# Designing a nanobody against a Pasteurella DUF3284 protein

A tyrosine on one of the target's helices was the landmark of this site, with glutamines nearby and a hydrophobic patch beside it. The target was a DUF3284 domain-containing protein from Pasteurella, possibly a single domain of it, and the binder was a 119-residue nanobody. All structures and outcomes were computed, and none was tested by experiment.

Target sequence: MQADYYLSVSPQQLHHFLIQNFCKEMGVQAVTSGQEFTQKIGKKEQQSYRVIVKNCQQYDRFTLEYHTNLGINIVDYHITPQQNGVNVHYSEEYHTDKFLYKTNYWLVGSLWQWFFLRKKRRLFKQIEQYILQEQK

Starting binder: QVQLVESGGGLVQAGGTLKLSCAASGSISDFLSMAWYRQAPGKQRELVASITSAGSTNYADSVKGRFTISKDNAENTLYLRMNSLKPEDTAVYYCKADRFSPLGPYEYWGQGTQVTVSS

Folding the sequences together gives this model.
């Protein structure tokens, strides 16, 4: 799934927002390309996931790869300067070798992709408002 | 994980006033937005009021002029002041907060507080 979102903020502001929220979630102060984290989730932290920072290029890109027992999800934020703001090229890819789950993924039509991408559009509008409020 | 806990619900006569509170276990200045939802028996959960990080508010038509959403960043608490209560306002009221994470989840919900408005 991929889409483009426009925000009336600087590349520095958006990239900083992405990194700070990731660092806060991981419990670290900074992150660089190639770093790896293991986090626990679910009921009583019985499940875990592994997160790899595939790419962290200042003001340009933030790419995360996370592994669960169900598969691998890759999330990519590519920031491009635009007139009076930025464009974010958001992409998300899911990979699994489990036969049943892979078959169900192919049955998910473009309507579900539209629903998730529309939800992301609302999210990016909220991020824009948050960043602009912090400047005041 | 952020926890949200509602309080201030109860039984009240029509025309009365209640103030709901939602205490967060973390700083609410980090949320993109917060909101109150309600669910009456047999109905879908509906938005009552929302407030953005910038303080911009939005209200359902059925509560405009009667309800006021506010927040206190220092106390990490969201409020809903409900005036001129009607029996139709009877519901479980839920606190919601939206936080960004590149990995998930973006929404936090409280457990709910019951508001009952008698005739």
């Amino acid at each position: 799934m991929q889409a483009d979102y426009y925000l009336s903020v600087s590349p520095q502001q958006l990239h900083h927002f992405l990194i700070q929220n990731f660092c806060k979630e991981m419990g670290v102060q900074a992150v660089t390309s190639g770093q790896e984290f293991t986090q626990k989730i679910g009921k009583k932290e019985q499940q875990s996931y592994r997160v790899i920072v595939k790419n962290c290029q200042q003001y340009d890109r933030f790419t995360l790869e996370y592994h669960t027992n169900l598969g691998i999800n890759i999330v990519d934020y590519h920031i491009t300067p635009q007139q009076n703001g930025v464009n974010v090229h958001y992409s998300e890819e899911y990979h699994t070798d489990k036969f049943l789950y892979k078959t169900n993924y192919w049955l998910v039509g473009s309507l579900w992709q539209w629903f998730f991408l529309r939800k992301k559009r609302r999210l990016f509008k909220q991020i824009e408002q948050y960043i602009l409020q912090e400047q005041k | 994980q952020v926890q949200l806990v509602e309080s201030g619900g109860g039984l009240v006569q029509a025309g009365g006033t209640l103030k709901l509170s939602c205490a967060a276990s973390g700083s609410i200045s980090d949320f993109l937005s917060m909101a109150w939802y309600r669910q009456a028996p047999g109905k879908q959960r509906e938005l009552v009021a929302s407030i953005t990080s910038a303080g911009s508010t939005n209200y359902a038509d059925s509560v405009k002029g009667r309800f006021t959403i506010s927040k206190d960043n220092a106390e990490n608490t969201l409020y809903l002041r409900m005036n001129s209560l009607k029996p139709e306002d009877t519901a479980v009221y839920y606190c919601k907060a939206d936080r960004f994470s590149p990995l998930g989840p973006y929404e936090y919900w409280g457990q709910g507080t019951q508001v009952t408005v008698s005739s």

Numbering runs sequentially along each chain, without an antibody scheme. Initially, the binder's CDR1 and CDR2 loops met that tyrosine, target Y130, while CDR3 placed F100 against target F17, L18, N21, L123 and I127. Each variant carried substitutions in the binder and was compared with the reference, the best design so far.

## L32Y/S33R/S56V

L32Y/S33R/S56V was predicted to outperform the starting design. Y32 packed against target F17 and Y130, where leucine had met Q126, I127 and Y130. The long R33 hydrogen-bonded to target Q129, whereas serine had only grazed Q126. In CDR2, V56 gained packing and a backbone hydrogen bond with target Q133. The pose shifted, costing binder D30 its salt bridge to target K24, and no single substitution could be credited. This variant became the reference.

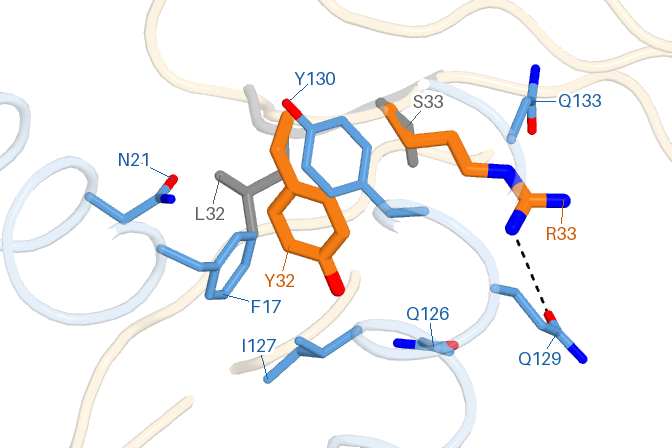
L32Y and S33R near target F17, Q126, Q129 and Y130, with the old binder laid onto the new pose; old side chains are gray, new ones orange and target residues blue. The close-ups each come from a single predicted structure, whose polar contacts are dashed; the text follows the consensus of the predictions, so the two can differ.

## R33Y/T57D/N58Y

Once R33Y/T57D/N58Y was introduced, the modelled interaction weakened. Y33 kept the hydrogen bond to target Q129 and added packing, while position 57 remained peripheral. Y58 still lay against target Q133 but lacked asparagine's hydrogen bond to K136, a possible cost.

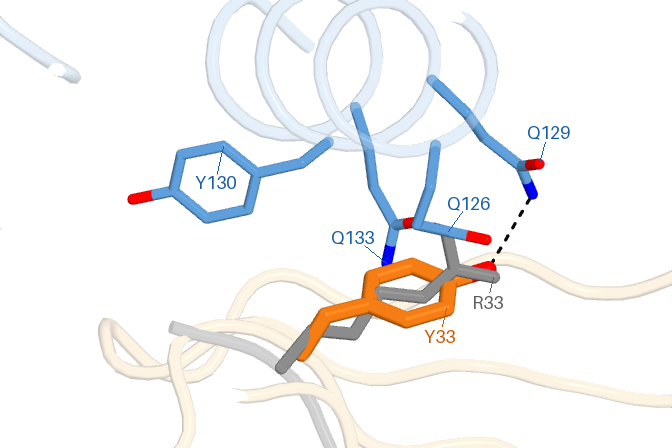
R33Y beside target Q126, Q129, Y130 and Q133.

## T52R/S101T/Y106V

The predicted affinity of T52R/S101T/Y106V came out far behind, and no reliable pose emerged. Binder T52 had fitted against target Y130, Q133 and E134, hydrogen-bonding to the last, and arginine may have been too bulky there. Valine also removed the ring and hydroxyl with which binder Y106 had engaged target K120 and L123. S101 had only brushed target E25.

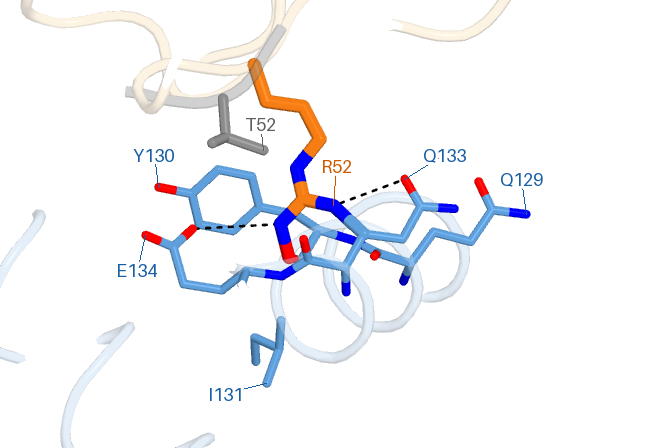
T52R beside target Y130, Q133 and E134.

## T52H/S53G/L103Q

Introducing T52H/S53G/L103Q brought a steep decline in predicted binding, again without a trustworthy pose. Histidine put a ring in place of the compact T52, and glutamine made polar a position that had packed against target Y66. Either could have mattered, as could glycine's flexibility at the lightly engaged position 53.

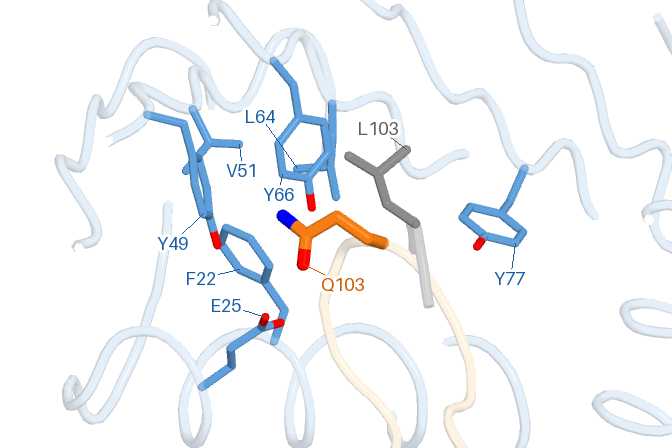
L103Q near target L64 and Y66, with the variant laid onto the earlier design's pose.

## A54S/D98E

A54S/D98E outperformed the reference in the predictions. Serine supplied a hydroxyl that bonded to target E134, which alanine had scarcely reached. Glutamate, one methylene longer than aspartate, turned a glancing contact with target Q126 into packing. Both substitutions were carried forward.

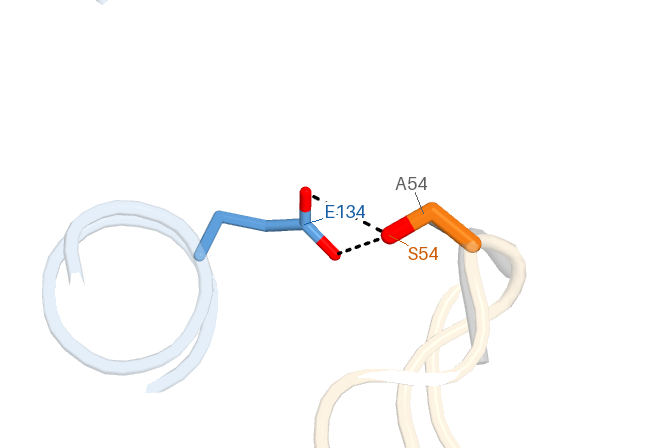
A54S beside target E134.

## R33S/Y106F

With R33S/Y106F, the computed interaction weakened sharply and the binder could not be placed with confidence. Binder R33 had been hydrogen-bonding to target Q129 and Q133, probably beyond serine's reach. Phenylalanine lacked the hydroxyl that had linked binder Y106 to target K120.

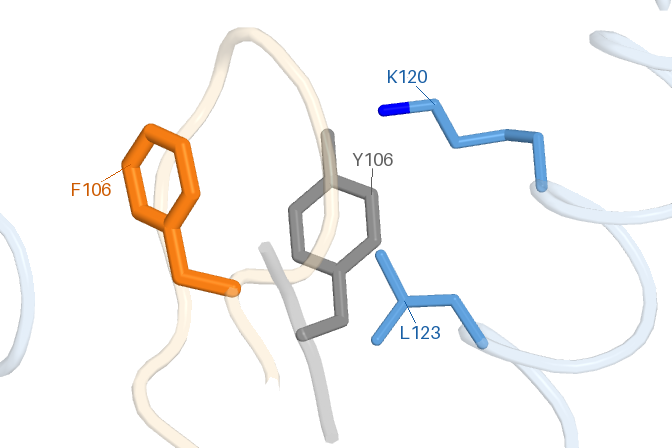
Y106F beside target K120 and L123.

## S29Y/D30R

The predicted affinity of S29Y/D30R came out ahead. Y29 packed against target K24, replacing a backbone hydrogen bond. D30 had by now almost lost touch with K24, whereas R30 bonded to its backbone and formed a salt bridge with target E25, so the charge reversal appeared to suit this edge. Binder Y32 also gained a hydrogen bond to target Q126, although S101 lost its bond to E25. This variant became the reference.

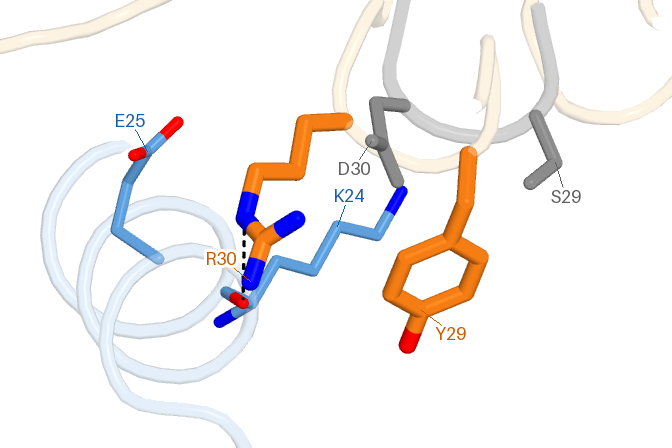
S29Y and D30R beside target K24 and E25.

## N58F/E98R

N58F/E98R produced a large drop in predicted binding. F58 gave up asparagine's packing against target Q133. R98 kept the packing on target Q126 and added a hydrogen bond, but binder Y32 lost its own bond to that glutamine and R30 its bond to the target K24 backbone. A local gain thus came with losses elsewhere.

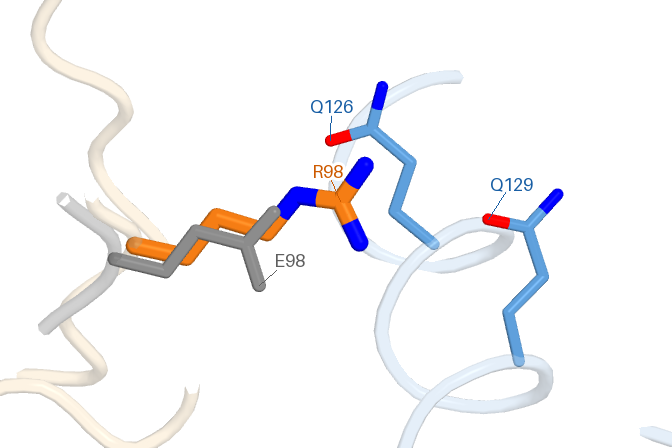
E98R beside target Q126 and Q129.

## K96R/Y106T

K96R/Y106T was predicted to underperform the reference by a wide margin. R96 preserved lysine's hydrogen bond to target Q126 but sat close to target R122, a likely source of repulsion. The short T106 lost tyrosine's contacts with target K120 and only grazed L123.

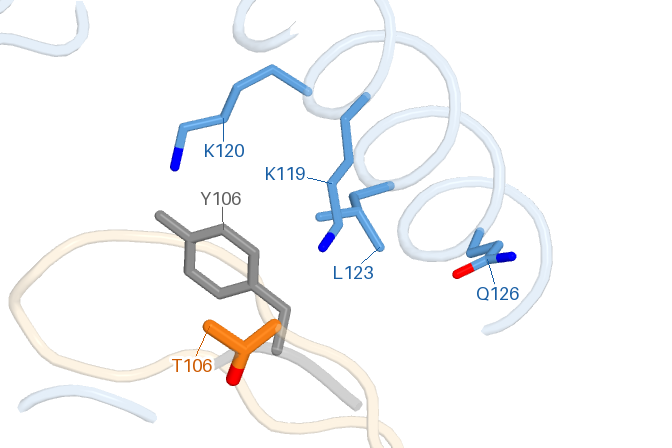
Y106T beside target K120 and L123.

## T52S/L103V

Once T52S/L103V was introduced, the modelled interaction weakened. Serine kept the hydrogen bond to target E134 and the contact with Y130, but no longer packed against Q133 or E134. Valine fell short of target Y66, where leucine had rested. Each side chain had lost a carbon, which probably loosened the fit.

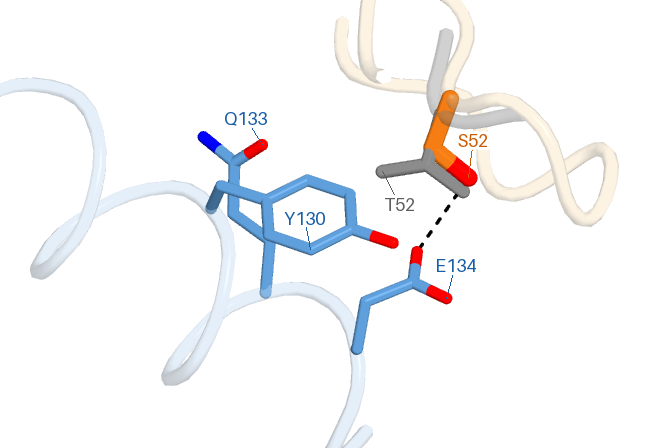
T52S beside target Y130, Q133 and E134.

## Y29F/K96R

The computed affinity of Y29F/K96R came out far behind. F29 lost tyrosine's contact with target K24, and R96 lost lysine's bond to target Q126. The pose shifted, and binder R30 let go of target K24 and E25. Two chemically conservative substitutions had together rearranged the interface.

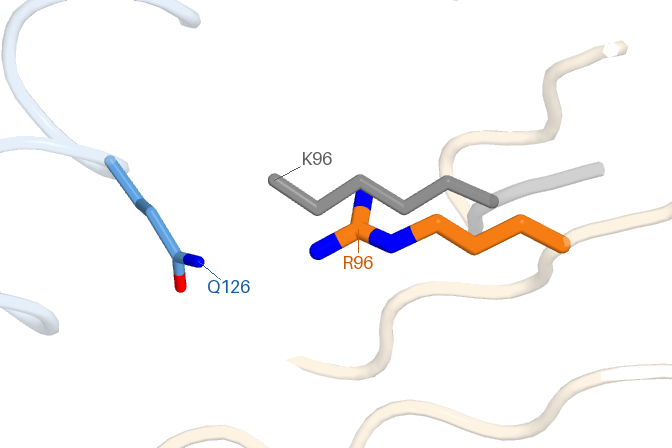
K96R beside target Q126.

## S50T/S53K/S54A

S50T/S53K/S54A led to a decline in predicted binding. T50 retained serine's side-chain hydrogen bond to target Q133 but not the backbone one. K53 turned a marginal position into a contact with target K24, pairing like charges, and A54 gave up the bond to target E134. Each was a plausible cost.

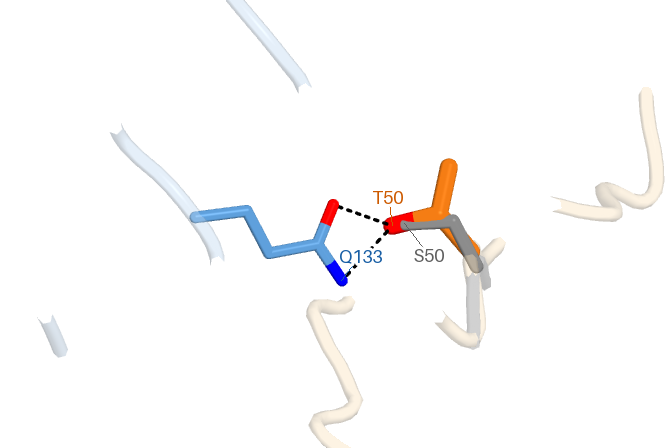
S50T beside target Q133.

## R33Y/F100M

R33Y/F100M substantially underperformed the reference in the predictions. Y33 lost arginine's hydrogen bonds to target Q129 and Q133. M100 still met target F17, N21 and Y77 but not L18 or L123, suggesting that a flexible chain filled this patch less well than a ring.

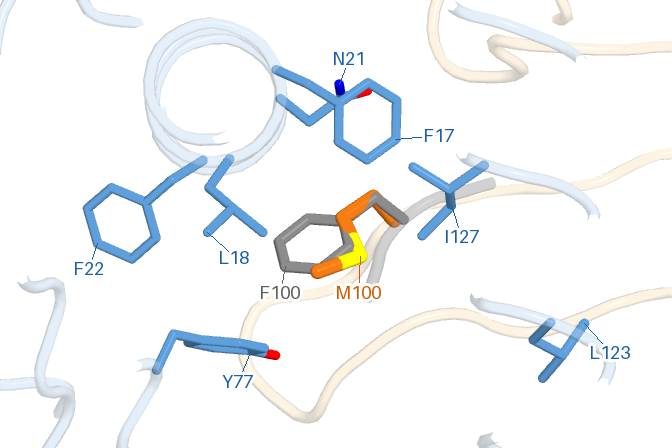
F100M among target F17, L18, N21, Y77 and L123.

## R33Q/R99N

With R33Q/R99N, the computed interaction weakened. Glutamine, though polar, reproduced none of R33's hydrogen bonds to target Q129 and Q133. The neutral N99 lost arginine's salt bridge to target E25, and binder R30 lost its bridge to that glutamate too.

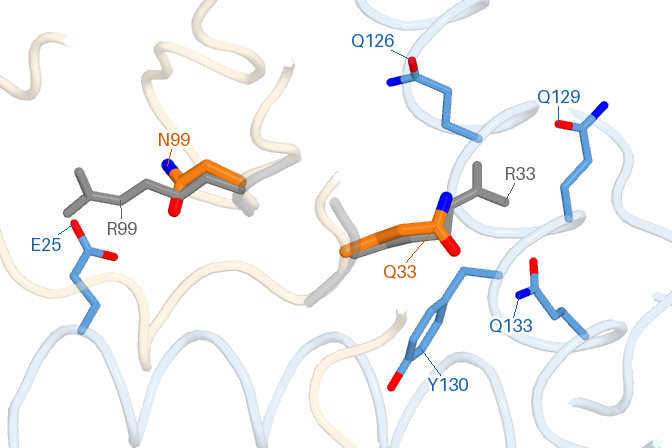
R33Q and R99N near target E25, Q129 and Q133.

## E98D/Y106R/E107F

The predicted affinity of E98D/Y106R/E107F came out far behind. The shorter D98 no longer reached target Q126. R106 made no lasting contact, perhaps repelled by target K120, tyrosine's former partner. F107 exchanged a salt bridge with target R122 for packing on L123 and Q126, which did not rescue the variant.

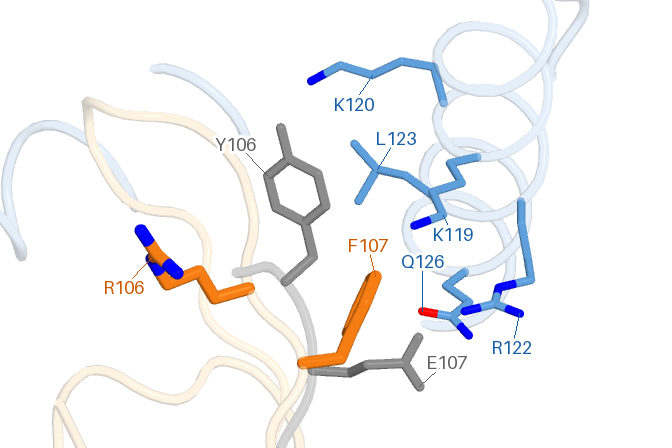
Y106R and E107F near target K120, R122, L123 and Q126.

## R99A/P102Y/Y106F

Introducing R99A/P102Y/Y106F brought a decline in predicted binding. Alanine removed the salt bridge to target E25, and Y102 met target Y66 but lost proline's contact with L64. F106 lost target K120 and only skimmed L123, hinting that tyrosine's hydroxyl had helped seat the ring.

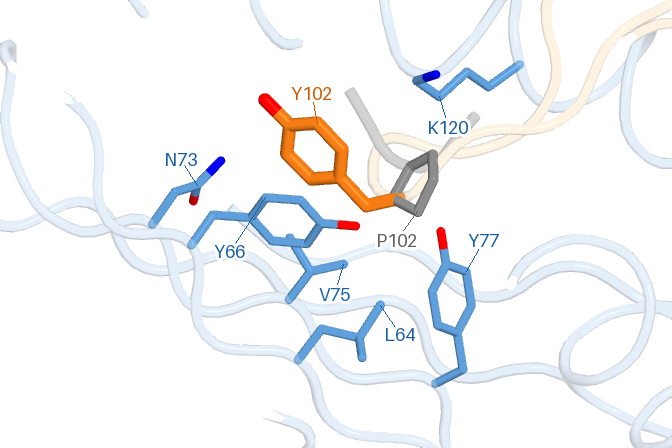
P102Y near target L64, Y66 and Y77.

## S50H/F100I

S50H/F100I was predicted to underperform the reference considerably. H50 packed against target Q133 and still hydrogen-bonded to it, but lost serine's backbone bond. I100 met target F17, L123 and I127 while losing L18, N21 and Y77. Like methionine, it covered only part of phenylalanine's footprint.

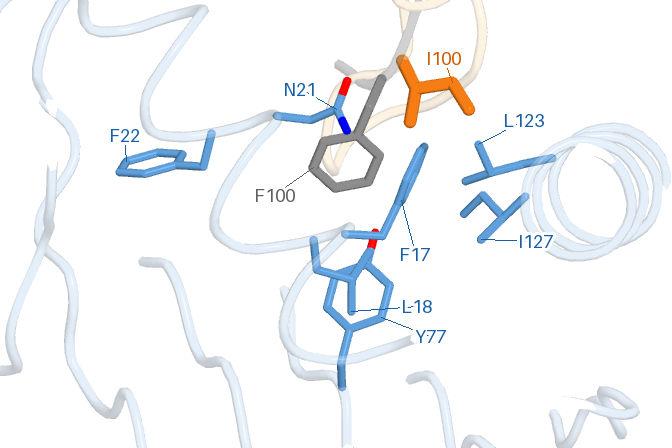
F100I among target F17, L18, N21, Y77, L123 and I127.

## What the target wants from a binder

The best design carried S29Y/D30R/L32Y/S33R/A54S/S56V/D98E. It had a confidently modelled interface and was predicted to bind far better than the start.

Final binder: QVQLVESGGGLVQAGGTLKLSCAASGSIYRFYRMAWYRQAPGKQRELVASITSSGVTNYADSVKGRFTISKDNAENTLYLRMNSLKPEDTAVYYCKAERFSPLGPYEYWGQGTQVTVSS

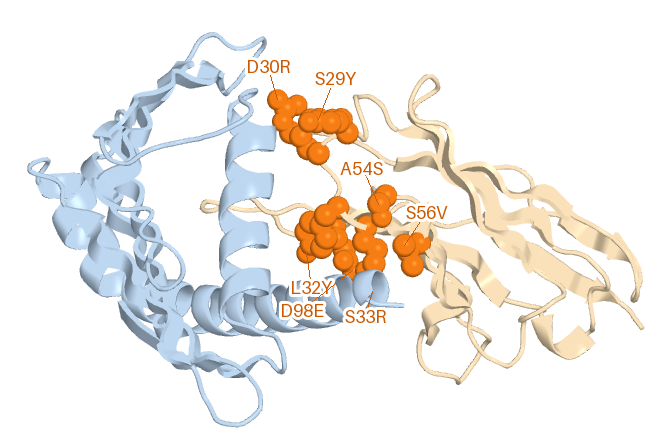
The whole final complex, with the target pale blue, the binder pale orange and side chains that differ from the start as orange spheres.

Because substitutions always came in groups, the preferences at single positions are inferences. The predictions favored aromatic binder residues at the core: F100 against target F17, L18 and L123, Y32 between target F17 and Y130, and Y106 against target K120 and L123. Binder P102 and L103 extended the nonpolar contact to target Y66.

Along the helix bearing target Y130, they favored hydrogen bonds from side chains of matching length: the long R33 for target Q129 and Q133, K96 for Q126, and the small S50, T52 and S54 for Q133 and E134. Binder V56 and N58 added packing on target Q133, as E98 did on Q126. At the edges, binder R30 and R99 paired with target E25, E107 with target R122, and Y29 lay against target K24.

The predictions disfavored variants that replaced binder R33, F100 or Y106, put bulk at position 52, shortened L103, or brought positive charge close to target K24 or R122.